Scientist: The target is a lipoyl-binding domain-containing protein from Dialister.

Target sequence: MKNWQKAGLAAAAALLMAMPAEAAEVSQNAVLSGKVTSVVEVNTPVKEGQVLATVDSLVGPVPAVRADTDGVVTKVLVVKGQQINKQDAVAVIETK

Starting nanobody binder: QVQLQESGGGLVQPGGSLRLSCAASGFTFDISMMYWVRQAPEKGLEWVSTIDGDGDNTYYKDSVKGRFTVSRDNAKNTLYLQMNSLKPEDAAQYYCAKTGRYFSSLLQFLGSRGQGTQVTVSS

Structure prediction before any mutation:
């Protein structure tokens, strides 16, 4: 009875240790303040430098967040119409 | 190194249509947000339309929504502006432009634009 509970905990720890070491989730933060006009969707593949979010400006939408590396968007932390500030986390990418 | 060349302007009657093109080179076009801006005589630079790198998101100044359509062909490094239902107030020199990595000033916007193409609308 109690040995299978200990084996279950050890197996769970082994699975966590076996997860790919090259995959990392990296927060992508705003470099401009403003009202969000667009933001990428979750599961979007992205390239380094690709625009992840835009904010409104006197010349229309301008880039506020770009991907720091290639990867896939795993989380989006803002919505269209939301006011964001410089350095706010906007999206999370999983790197390749 | 960045080169942008607009074409497709001309003279049309009110209600007419034109399709502008912008040939791009010297930068990675398919990840660059691209802009259409215009300048009428004795007026400042006016934003018209924006498109993201893959073309999935497009944006328009309110006065052109429903009449203008921005698009791109990343295989040809070309940006387009389809202009329908043209009005006299649309007459201007039209420019395609890119910002650098992030927008920092109007001068950066002007520093990465072509020579422009003239759109004239007359009755």

Colleague: Every structure and binding outcome here is predicted from a model, not measured.

Scientist: Say whether Y35R, in the binder's CDR1, hurts or helps binding.

Colleague: It hurts, by prediction, so the starting sequence remains the working design. Neither version can be placed reliably on the target, which leaves no contacts to explain the drop.

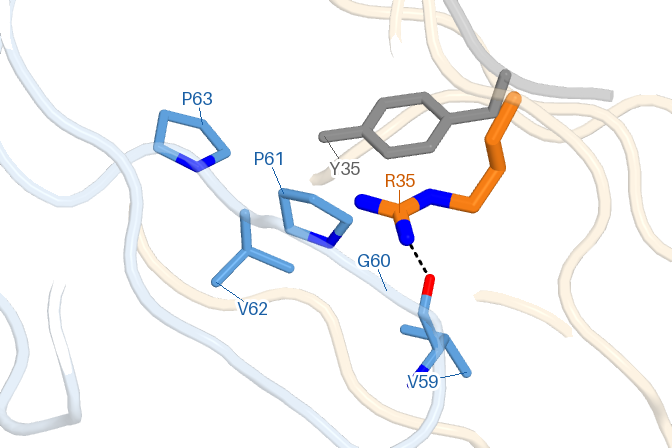
Y35R near target V59 to P63, with the old side chain gray, the new one orange and target residues blue. Dashes in these pictures mark polar contacts in a single prediction; some don't hold up in repeat predictions, and the text doesn't count them.

Scientist: Briefly, what is the expected effect of T99D, in CDR3?

Colleague: It is expected to diminish binding and is dropped. The binder's placement is still uncertain, so the cause is unclear.

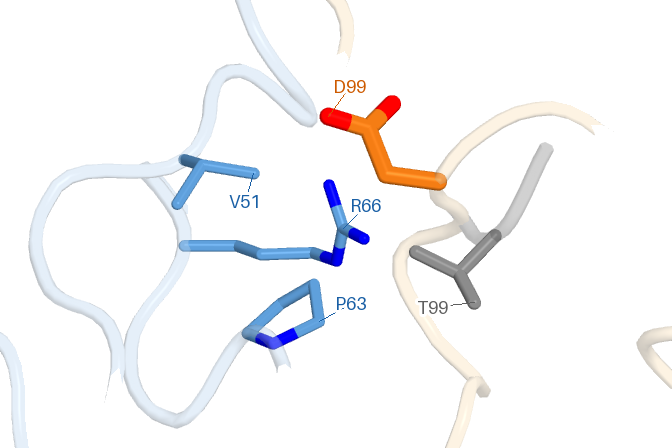
T99D near target V51, P63 and R66, with the old binder laid onto the new pose.

Scientist: True or false: I31L+M33F+T99D, spanning CDR1 and CDR3, would favor binding.

Colleague: True, as predicted, and this becomes the working design. A defined pose emerges. Binder L31 rests against target G49, with a backbone hydrogen bond to target R66. Binder F33 covers target V51, T54 and P63, a largely nonpolar patch suited to a ring. Binder D99 meets target P63 and forms a salt bridge with R66. Since T99D alone fares worse, the aspartate may need the CDR1 changes to position it, but no single mutation can take the credit.

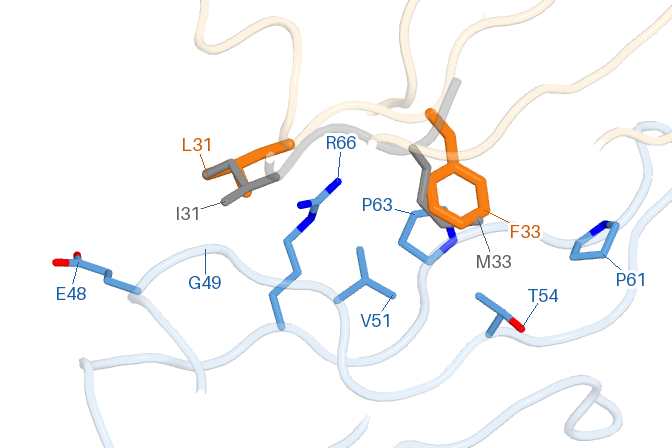
M33F and I31L near target G49, V51, T54, P63 and R66.

Scientist: By your best estimate, does L31W+T50L+D99E, one mutation per CDR, strengthen, weaken or preserve binding?

Colleague: It weakens it greatly, by this estimate, and is discarded. The pose becomes uncertain. Tryptophan may crowd target G49, leucine lacks the hydroxyl with which binder T50 can hydrogen-bond to the backbone of target V59, and the longer glutamate may misalign the salt bridge. This round cannot separate those possibilities.

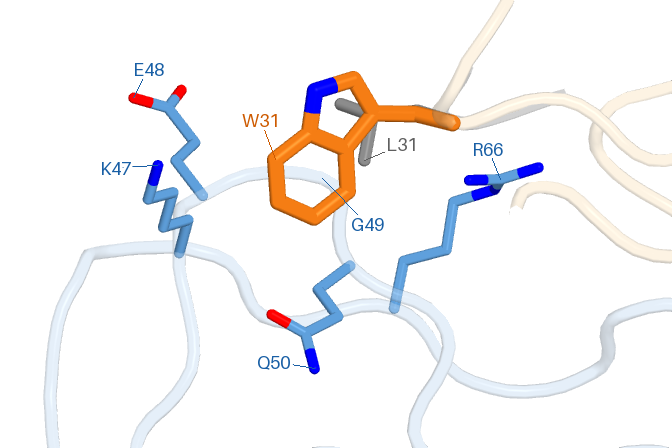
L31W near target E48, G49 and R66, with the variant laid onto the earlier pose.

Scientist: Tell me plainly whether S104M, in CDR3, helps or harms binding.

Colleague: Neither, really, in the model, so serine stays. Neither side chain keeps steady contact with the target, so the added nonpolar surface probably goes unused.

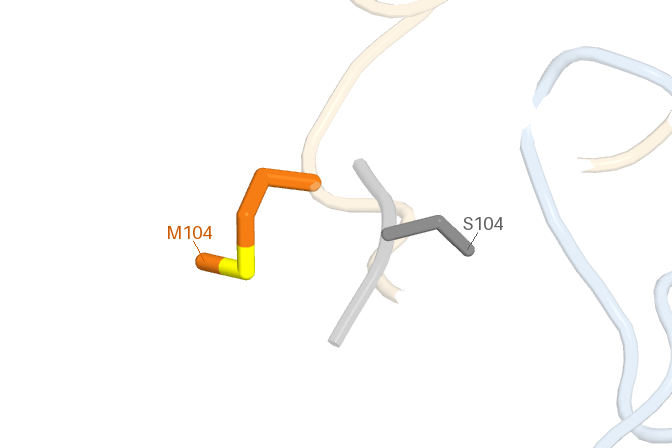
S104M, with the old binder laid onto the new pose and no target residue close enough to draw.

Scientist: Does F109L, also in CDR3, hurt or help?

Colleague: It helps predicted binding and joins the working design. Binder F109 presses against target V59, whereas leucine only grazes it. Less contact does not itself explain a gain, though a smaller residue might let its neighbors settle better.

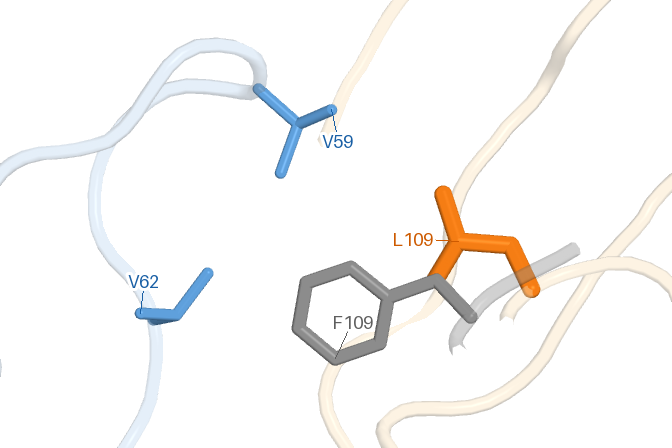
F109L beside target V59 and V62.

Scientist: In short, what should I expect from G53D+R101P, in CDR2 and CDR3?

Colleague: It is expected to enhance binding, and both mutations are kept. Binder G53 has no lasting contact, while D53 brushes target V51. Binder residue 101 skims target V31 and L32 before and after. Proline may stiffen the loop and suit those nonpolar neighbors better than a charged arginine, but neither mutation is isolated.

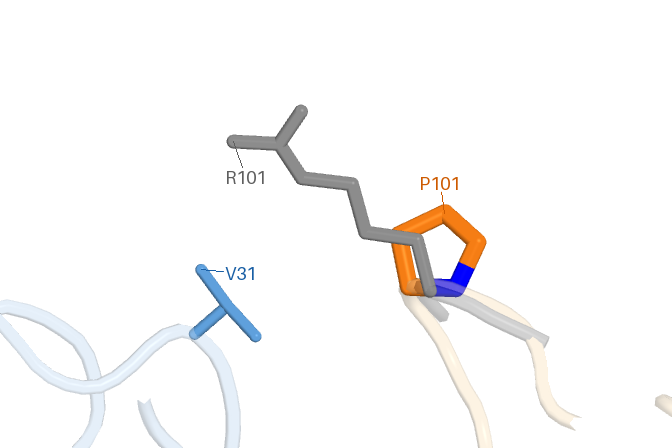
R101P beside target V31.

Scientist: True or false: relative to the working design, Y35I in CDR1 would favor binding.

Colleague: True, by a large predicted margin, so it is carried forward. Both residues lie against target V59, so the contacts alone do not explain the gain. A compact, branched hydrocarbon may fit that valine better than bulky tyrosine or the charged arginine tried earlier.

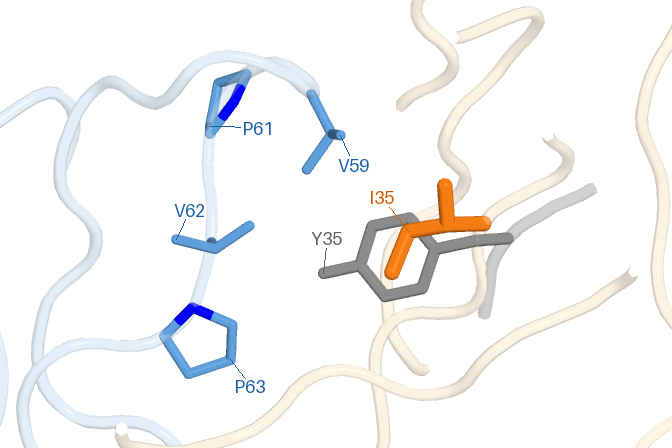
Y35I near target V59, P61, V62 and P63.

Scientist: Would you estimate that Y59E+S104A+S105I strengthens, weakens or preserves binding?

Colleague: It weakens it sharply, by this estimate, and is set aside. Beforehand, binder Y59 in CDR2 sits against target P61, while binder S104 and S105 in CDR3 lightly touch target L58. Afterward there is no dependable pose. Rings stack well on proline, so trading one for a carboxylate is a plausible cause, though the serine replacements may contribute.

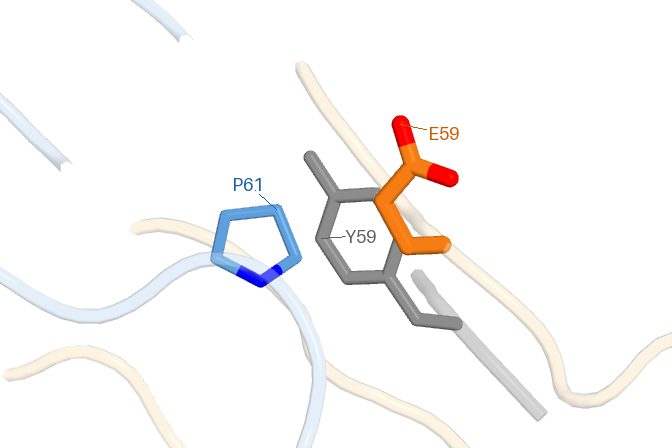
Y59E beside target P61.

Scientist: Plainly, does F33A+G100F, in CDR1 and CDR3, help or harm?

Colleague: It harms predicted binding severely, and the working design stands. Binder F33 by now spans target T54, P61, V62 and P63, and binder G100 just reaches target L32. The variant cannot be placed with confidence. Alanine probably leaves a gap, while phenylalanine may not fit where glycine does.

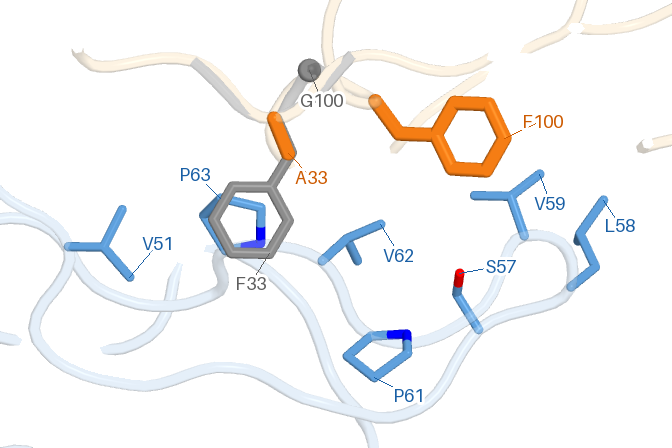
F33A+G100F near target V51, L58 and P61 to P63, with the variant laid onto the earlier pose.

Scientist: Say whether Y59R, in CDR2, hurts or helps.

Colleague: It hurts badly in the prediction, so tyrosine stays. Arginine still meets target P61 and adds target G60, but binder I35 loses its packing against target V59. Both charged replacements appear in much poorer variants, suggesting that this position prefers a neutral ring.

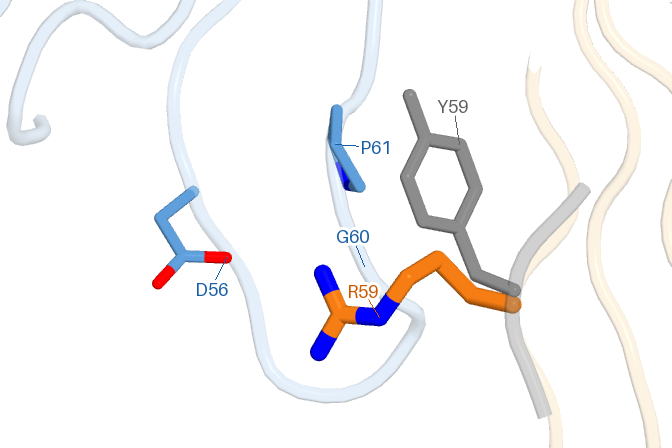
Y59R near target D56, G60 and P61.

Scientist: What is the expected effect of P101W+S105R, both in CDR3?

Colleague: It is expected to diminish binding and is not kept. Binder P101 now nestles against target V31, and binder S105 grazes target L58. Neither replacement holds a steady contact, perhaps because both are too large to fit there. Binder framework residue W47 gains contact with target G60, apparently too little to compensate.

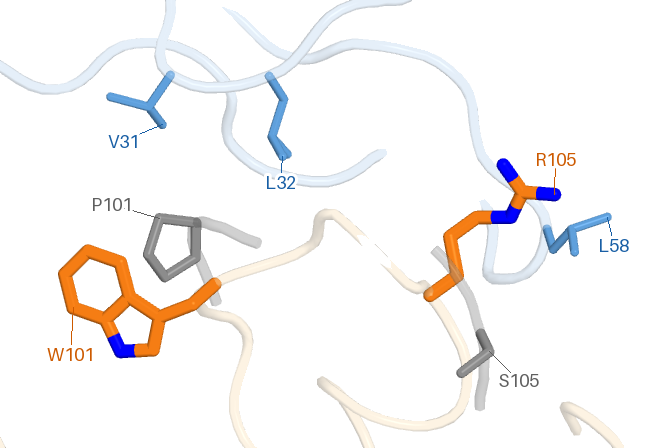
P101W+S105R near target V31, L32 and L58.

Scientist: True or false: D99Y, in CDR3, would favor binding.

Colleague: False; it is predicted to disfavor binding strongly, so aspartate stays. Binder D99 touches target P63 and pairs with the positive target R66, whereas tyrosine leaves the pose unresolved. The lost salt bridge is a likely reason, possibly along with the added bulk.

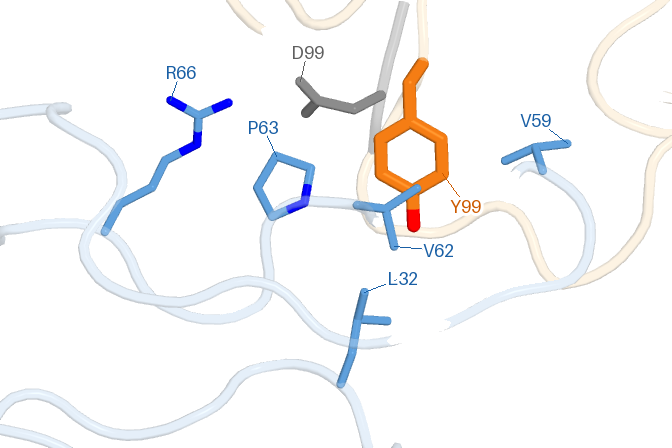
D99Y near target V62, P63 and R66.

Scientist: What is your estimate for S105D+L109I, in CDR3: stronger, weaker or preserved binding?

Colleague: Weaker, by this estimate, so neither is adopted. Binder residue 105 loses its faint contact with target L58, while residue 109 skims target V59 either way. A charge near leucine, or isoleucine's different branching, could be responsible.

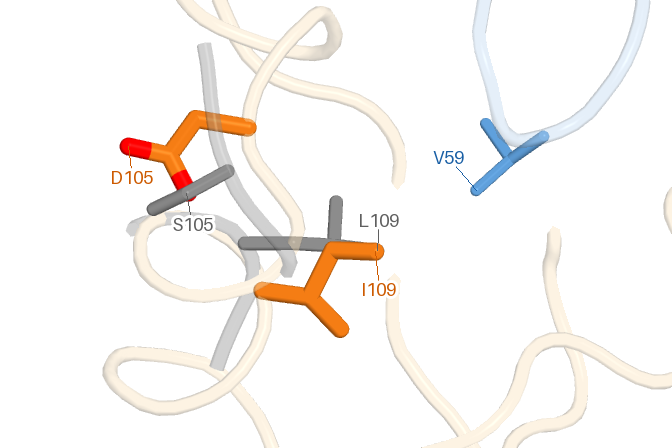
L109I and S105D, shown with target V59.

Scientist: Tell me plainly whether L109M helps or harms.

Colleague: Neither, really, by prediction, so leucine remains. Methionine lies more fully against target V59, yet brings no clear gain. Together with the phenylalanine result, this suggests that more contact from this position is not in itself useful.

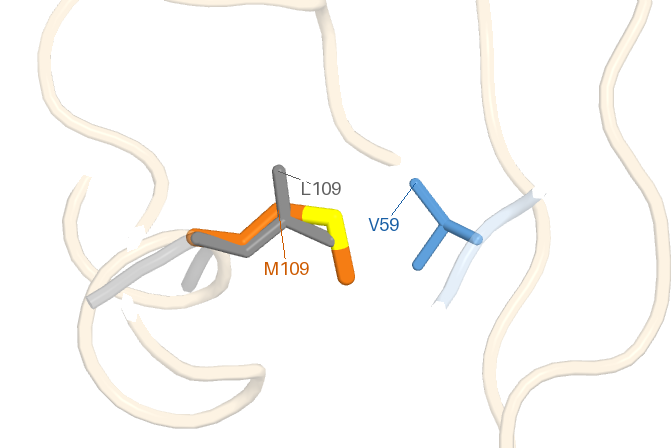
L109M beside target V59.

Scientist: Does L31H+G100Y+P101W, across CDR1 and CDR3, hurt or help?

Colleague: It hurts modeled binding greatly and is rejected. Binder L31 engages target G49 and R66, binder G100 brushes target L32, and binder P101 meets target V31. With the replacements, no reliable pose remains. Aromatic rings may crowd these sites, though their separate effects are unknown.

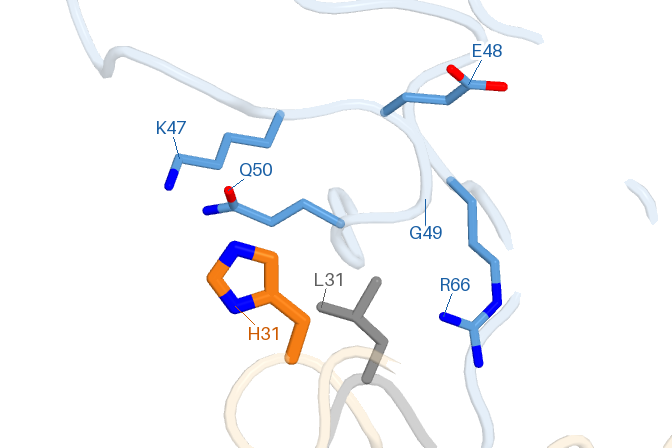
L31H near target E48, G49, Q50 and R66.

Scientist: What do you expect from F33M+Q108E, in CDR1 and CDR3?

Colleague: It is expected to diminish binding steeply, so the working design is unchanged. The placement becomes doubtful. Binder Q108 has no stable target contact, whereas binder F33 covers target T54 and P61 to P63. Losing the ring is therefore the likelier cause, although the new charge cannot be excluded.

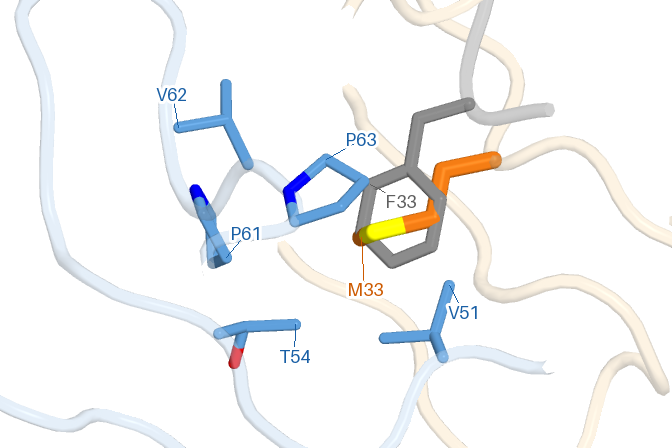
F33M near target V51, T54 and P61 to P63.

Scientist: True or false: T50V, in CDR2, would favor binding.

Colleague: False; it is predicted to disfavor binding heavily, and threonine stays. Binder T50 hydrogen-bonds to the backbone of target V59, and with valine the pose is no longer trustworthy. Valine has nearly the same shape, with a methyl replacing the hydroxyl, which points to that hydrogen bond as the important feature.

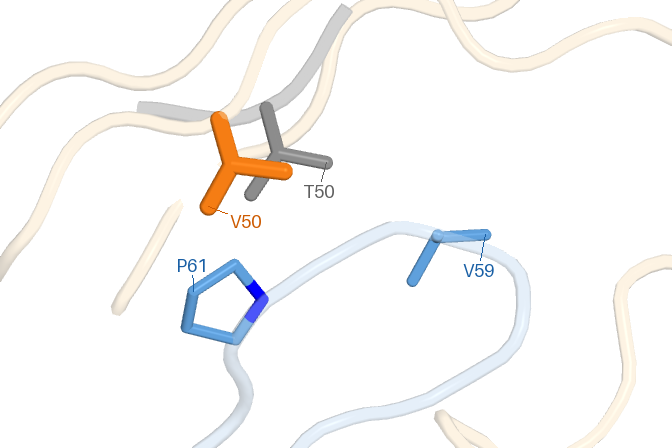
T50V near target V59 and P61.

Scientist: Which design comes out best overall?

Colleague: The one carrying I31L+M33F+Y35I+G53D+T99D+R101P+F109L. It has a confidently modeled interface and is predicted to bind far better than the start.

Final sequence: QVQLQESGGGLVQPGGSLRLSCAASGFTFDLSFMIWVRQAPEKGLEWVSTIDDDGDNTYYKDSVKGRFTVSRDNAKNTLYLQMNSLKPEDAAQYYCAKDGPYFSSLLQLLGSRGQGTQVTVSS

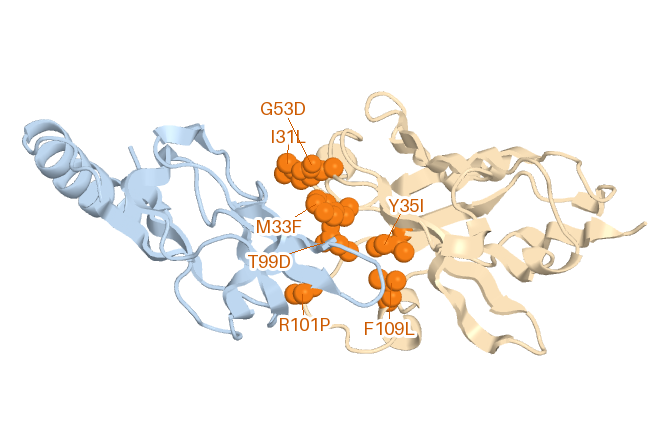
The whole final complex, with the target pale blue, the binder pale orange and side chains that differ from the start as orange spheres.

Scientist: What does this target want from a binder?

Colleague: The predictions favor nonpolar cover over target L58 to P63. On the binder, that means aromatic F33 across target T54 and P61 to P63, aromatic Y59 against target P61, and compact, branched I35 against target V59. Binder W47, F103 and L106 complete that cover, while binder P101 meets target V31 and binder Y102 meets target K86, though of these only position 101 is varied.

They also favor two polar anchors on the binder: a hydroxyl at 50 for the backbone of target V59, and a short acid at 99 for target R66, in the company of binder L31 and F33. Leucine or methionine suits binder position 109. The changes to avoid are removing either anchor or putting a charge at binder 59 and, judging only from combined mutations, losing the ring at 33 or adding bulky rings at 31, 100 or 101.